The surface this binder covers is mostly helical, a long stretch of leucines interspersed with glutamines and a few charged residues. It belongs to Transmembrane and coiled-coil domains protein 2 from Striga asiatica.

Target sequence: MADLPALGDYKVPNIHLTGINVEAINDGDIPTDQQIVSEAHRRRMFKRSRQLIPNLNAADSAGAELRYHMVLTRRANAEMQGAPLHPKLLSILQNLLDGQAQLQTQLQNLQTQLQEGMTKLQTQLQEGTQFQEGSFQEVGSNSRSRKRSKRK

The starting design is a 92-residue minibinder whose second helix supplies most of the interface, flanked by the first and third.

Starting sequence: MSELERERREREELLRRAPGMSNEELMRAIEDAMEKNLATIALIAAKEEGMKTDLSPEELAEKALRRFRGYIKSREMRERLKRYLLERLRAQ

Every structure and binding outcome here comes from computation, with none measured in an experiment. Each step makes one or more swaps in the incumbent, the best design so far.

The first step changes Leu4 to Phe in the binder's first helix, where the leucine touches target Gln104. Scoring the swap suggests unchanged binding. The ring reaches further, to target Leu107 and Gln108, but that extra coverage seems to count for little, and the leucine stays.

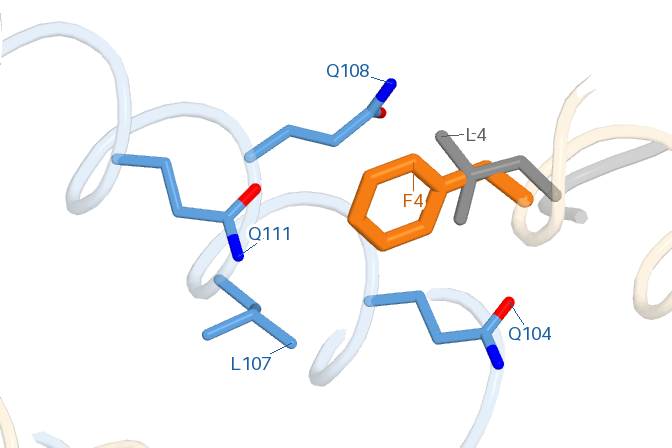
Leu4 to Phe beside target Gln104, Leu107 and Gln108, with the old side chain gray, the new one orange and target residues blue. In every panel, a dashed line is a polar contact in that particular model; only those that persist from model to model count as bonds in the text.

Next is Met34 to Leu in the second helix, where methionine lies against target Leu66, Met70 and Leu96. Should the binder carry this swap, its predicted affinity holds steady. Leucine loses Leu66 but keeps Met70 and Leu96, apparently an adequate hydrophobic substitute. The incumbent stands.

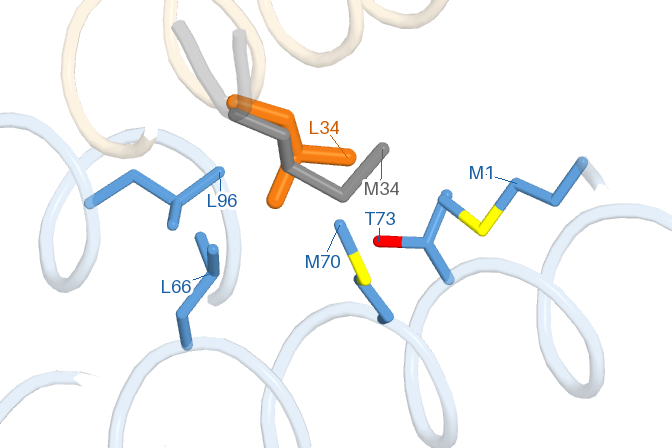
Met34 to Leu among target Leu66, Met70 and Leu96.

Lys36 to Phe replaces a second-helix residue that touches target Gln100. There is reason to expect binding that is neither stronger nor weaker. The ring adds target Gln104, but polar glutamines probably offer it little reward, and the swap is dropped.

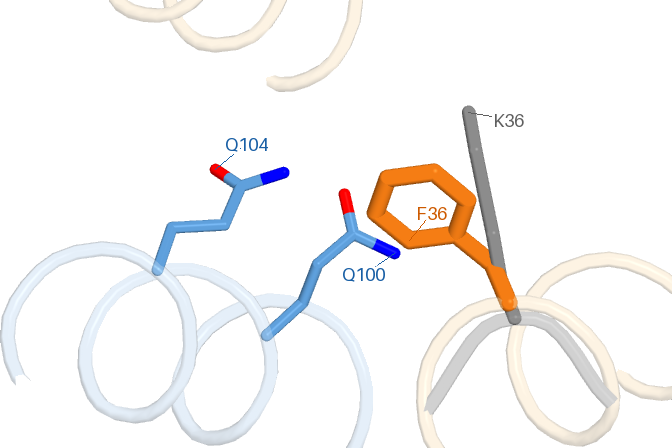
Lys36 to Phe near target Gln100 and Gln104.

In the first helix comes Arg11 to Tyr. The arginine lies along target Leu97, Gln100 and Ala101 and hydrogen-bonds to Gln104. Once the swap is made, the modelled interaction is preserved. Tyrosine covers the same patch without the hydrogen bond, suggesting that bond is dispensable. Arginine remains.

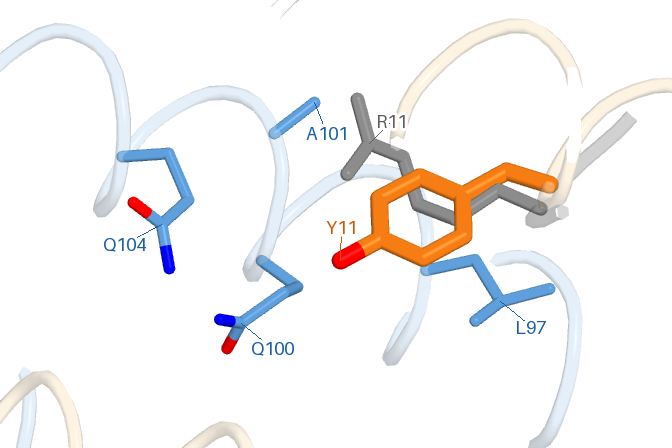
Arg11 to Tyr with target Leu97, Gln100, Ala101 and Gln104.

A turn further on, Leu15 to Thr shortens a side chain resting against target Gln94 and Leu97. The calculation points to unchanged binding. Threonine trades that packing for a hydrogen bond to Gln94, perhaps an even exchange, and is not kept.

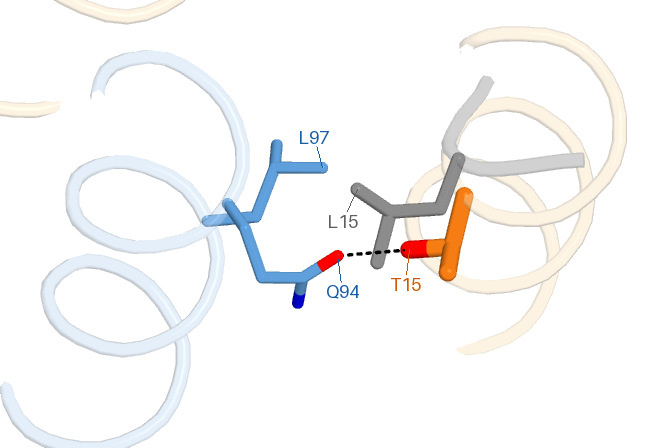
Leu15 to Thr beside target Gln94 and Leu97.

Tyr71 to His alters the third helix, where tyrosine meets the target's Leu4, Arg67 and Met70. With this swap, affinity is expected to stay level. The smaller ring touches target Leu66 and Met70, which may offset what it gives up. The incumbent keeps tyrosine.

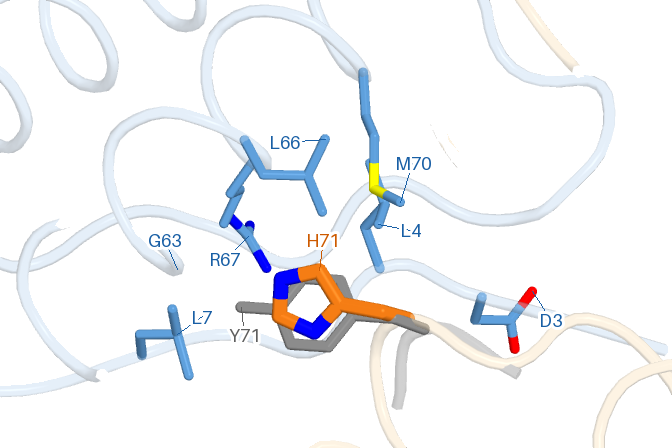
Tyr71 to His near target Leu4, Leu66, Arg67 and Met70.

Binder Leu4 to Ser revisits the contact with target Gln104. The expectation is again neither stronger nor weaker binding, so leucine stays. Serine has no lasting contact with the target. Since a large ring and a small polar group fare alike, this position probably contributes little.

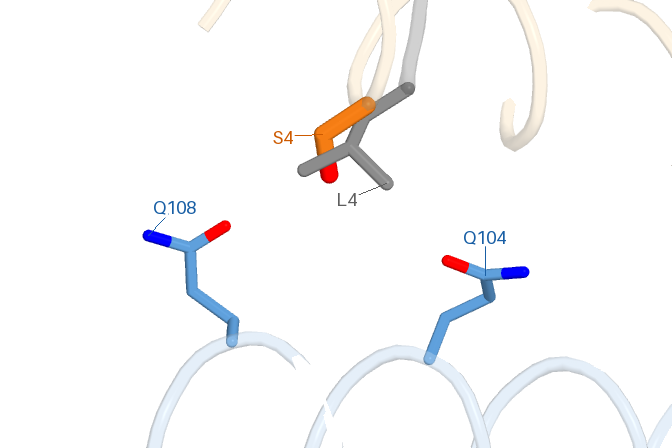
Leu4 to Ser beside target Gln104 and Gln108.

The next step combines Leu4 to Arg, Glu7 to Phe and Glu48 to Gln. Leu4 and Glu7 both touch target Gln104, the latter with a hydrogen bond, while Glu48 in the second helix meets target Leu110. With all three made, the predicted interaction matches the incumbent's. Arg4 hydrogen-bonds to target Thr105, Phe7 covers Leu97, Gln100 and Ala101, and Gln48 adds a bond to Asn57. Binder Arg11 gives up several contacts for a salt bridge to target Asp98, so gains and losses may cancel. None of the swaps is kept.

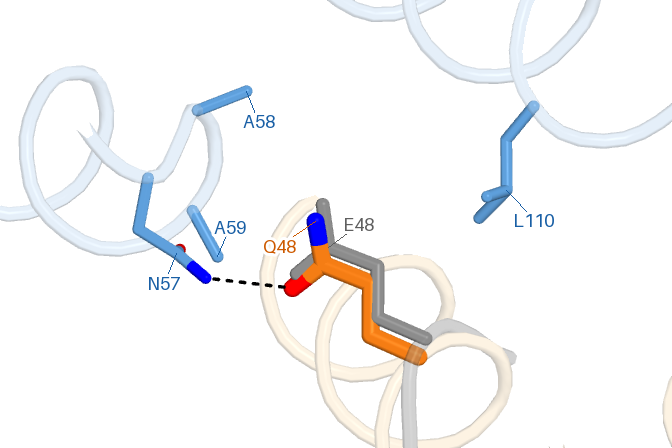
Glu48 to Gln with target Asn57, Ala58, Ala59 and Leu110.

Asn37 to Glu changes the middle of the second helix. Asparagine hydrogen-bonds to target Gln100 and the Leu96 backbone, and touches Leu103. Scoring suggests binding stays as it is. Glutamate loses those bonds and lies against target Leu66 and Leu103, while binder Thr40 picks up a bond to Gln100, possibly compensating. Asparagine is retained.

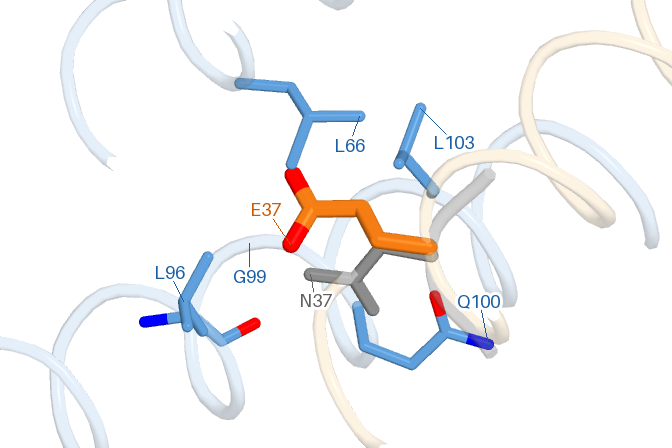
Asn37 to Glu among target Leu66, Leu96, Gln100 and Leu103.

Early in the second helix, Leu26 to Phe enlarges a residue touching target Leu89 and Leu90. Should the binder carry it, predicted affinity rises, and this design becomes the incumbent. The ring keeps both partners and adds target Leu85 and Leu93, while binder Asn23 gains a hydrogen bond to the Leu85 backbone. Fuller coverage of this leucine cluster is a likely reason.

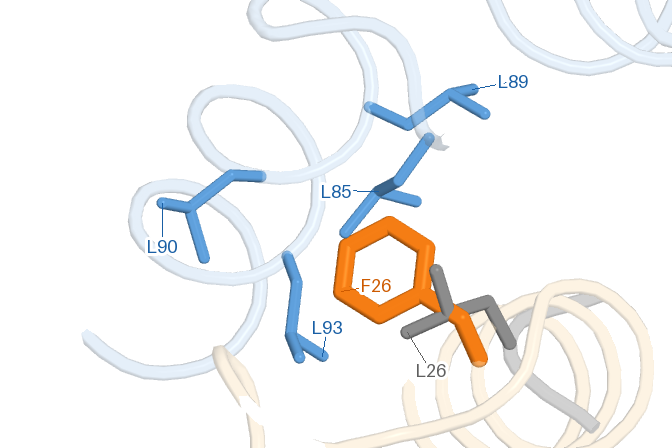
Leu26 to Phe with target Leu85, Leu89, Leu90 and Leu93.

Ala18 to Gly, Met34 to Val and Phe68 to Leu arrive together, one in each helix. Ala18 grazes target Leu90 and Leu93, Met34 contacts Leu66, Met70, Thr73 and Leu96, and Phe68 just brushes Ala59. There is reason to expect weaker binding, and the trio is discarded. Val34 loses target Thr73, Gly18 only skims Leu85, and Leu68 has no stable partner. Glycine and valine also suit helices less well than the residues they replace, though no single swap can be blamed.

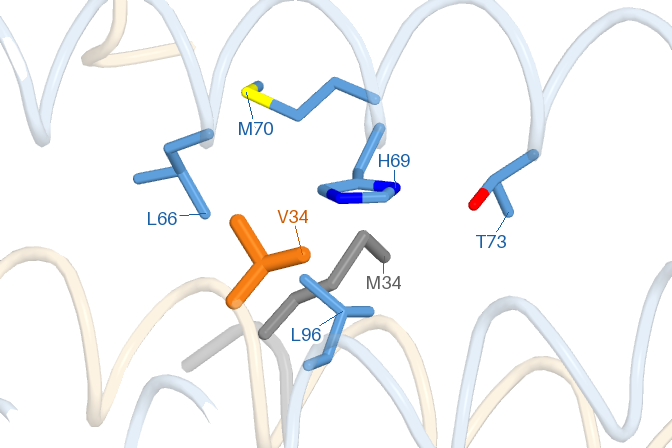
Met34 to Val among target Leu66, Met70, Thr73 and Leu96.

Another step joins Leu15 to Arg, Phe26 to Leu and Ile41 to Thr. Leu15 touches target Gln94 and Leu97, Phe26 sits in the leucine cluster, and Ile41, in the second helix, meets target Ala59, Ala62, Leu66 and Leu103. Once these swaps are made, the modelled interaction is greatly strengthened, giving a new incumbent.

Arg15 keeps target Leu97 and forms a salt bridge with Asp98, a natural fit for a long side chain with a positive tip. Thr41 retains target Ala62 and Leu66. Leu26 touches target His86, Leu89 and Leu90, and His86 also gains a contact with binder Asn23 and a hydrogen bond with the binder's Met21 backbone. The salt bridge and the closer fit around His86 may both help, but the swaps' separate effects are unknown.

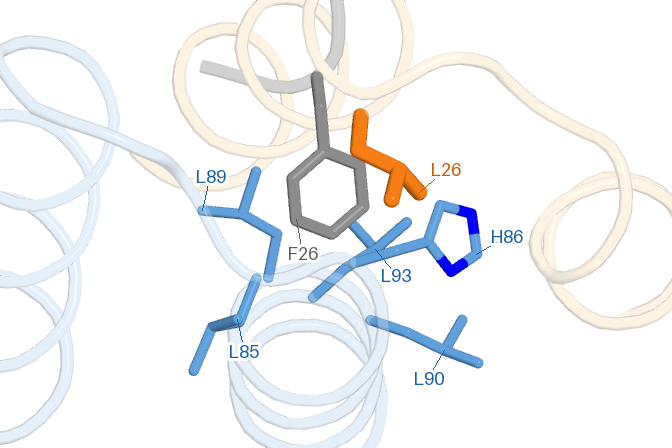
Phe26 to Leu with target Leu85, His86, Leu89, Leu90 and Leu93.

Leu4 to Tyr, Ile30 to Met and Lys52 to Leu follow. Leu4 now touches target Gln104 and Gln108. In the second helix, Ile30 nestles among target Thr73, Ala76, Leu89, Ile92 and Leu93, and Lys52 grazes Asn57. Scoring the set suggests far poorer binding, so the incumbent stands. Tyr4 adds a bond to target Thr105, Leu52 finds no regular contact, and Met30 gains Leu96 but loses Thr73 and Ala76. Isoleucine's branched shape may bridge the two target helices better, although this step does not isolate it.

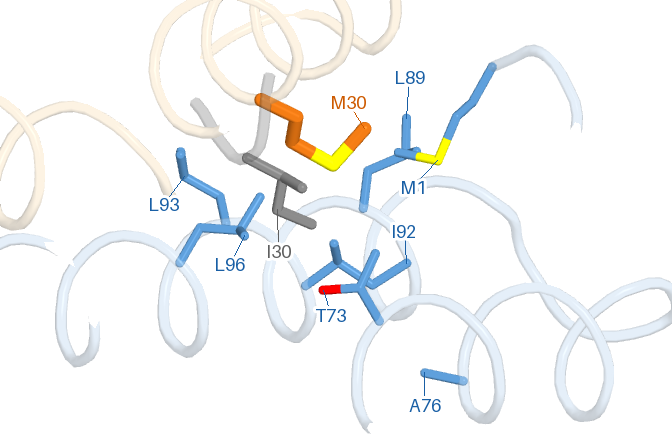
Ile30 to Met among target Thr73, Ala76, Leu89, Ile92, Leu93 and Leu96.

Then come Asn23 to Leu, Asn37 to Ser and Gln92 to Leu. Asn23, at the start of the second helix, touches target Pro84, His86 and Leu89. Asn37 hydrogen-bonds to target His69, Gln100 and the Leu96 backbone, and the binder's terminal Gln92 brushes target Leu114. With these swaps, predicted affinity falls sharply, and they are dropped. Leu23 moves to target Met80, Leu85 and Leu93, Ser37 bonds to Gln100 and Gln104, and Leu92 skims Gln115 and Met118. The binder as a whole shifts, hinting that one or both asparagines help position it.

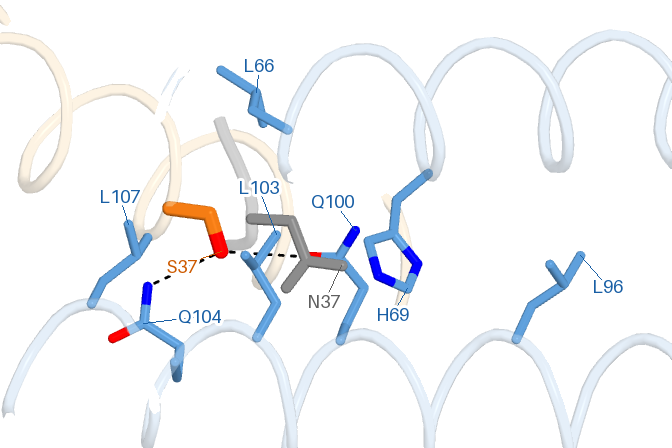
Asn37 to Ser near target His69, Leu96, Gln100, Leu103 and Gln104.

Asn23 to Gln, Ile30 to Asn and Glu48 to Pro all fall in the second helix. Asn23 sits by target His86, Ile30 spans the two target helices, and Glu48 now hydrogen-bonds to the backbone of target Ala58 and Ala59. There is reason to expect much weaker binding, and the incumbent holds. Gln23 bonds to the target's His86 backbone and Asn30 to that of Leu89 and Leu93, while Pro48 touches only Leu110. Likely costs include burying a polar group among leucines, losing glutamate's bonds and putting proline in a helix.

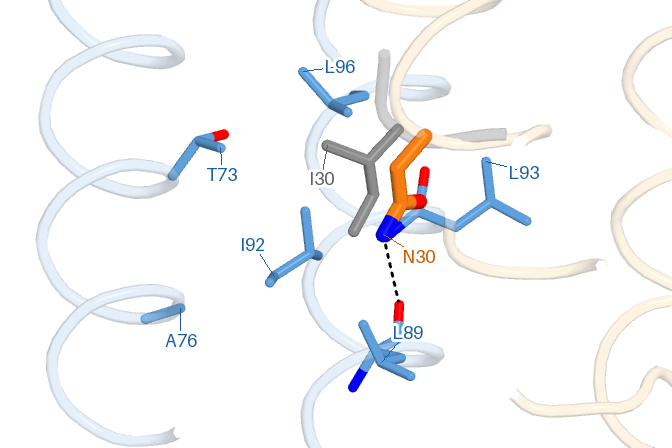
Ile30 to Asn among target Leu89, Ile92, Leu93 and Leu96.

The best design overall comes from the step combining Leu15 to Arg, Phe26 to Leu and Ile41 to Thr. Because position 26 reverts, only Arg15 and Thr41 differ from the start. It is predicted to bind far better than the starting design, with a confidently modelled interface.

Final sequence: MSELERERREREELRRRAPGMSNEELMRAIEDAMEKNLATTALIAAKEEGMKTDLSPEELAEKALRRFRGYIKSREMRERLKRYLLERLRAQ

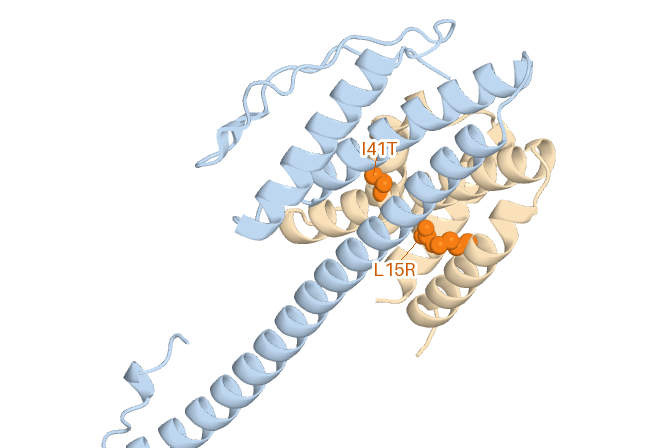
The final complex, with the target pale blue, the binder pale orange, and Arg15 and Thr41 as orange spheres.

The predictions favor a long helix that lays hydrophobic side chains along the target's leucines: Leu26 by target Leu89 and Leu90, branched Ile30 between the target helices, methionine or leucine at 34 by Met70, and Ile44 by Leu103 and Leu107. Phenylalanine at 26 helps the starting design, but the best one does without it. Among polar residues, they favor Asn23 by target His86, Asn37 bonding to Gln100, and, as a pair, Arg15 facing Asp98 with Thr41 against Ala62 and Leu66.

Binder positions 4, 11, 36 and 71 tolerate the single swaps tried without benefiting, and 37 also accepts glutamate. The changes to avoid are known only from combined swaps: replacing Ile30, removing both asparagines at once, and introducing glycine or proline into the helices.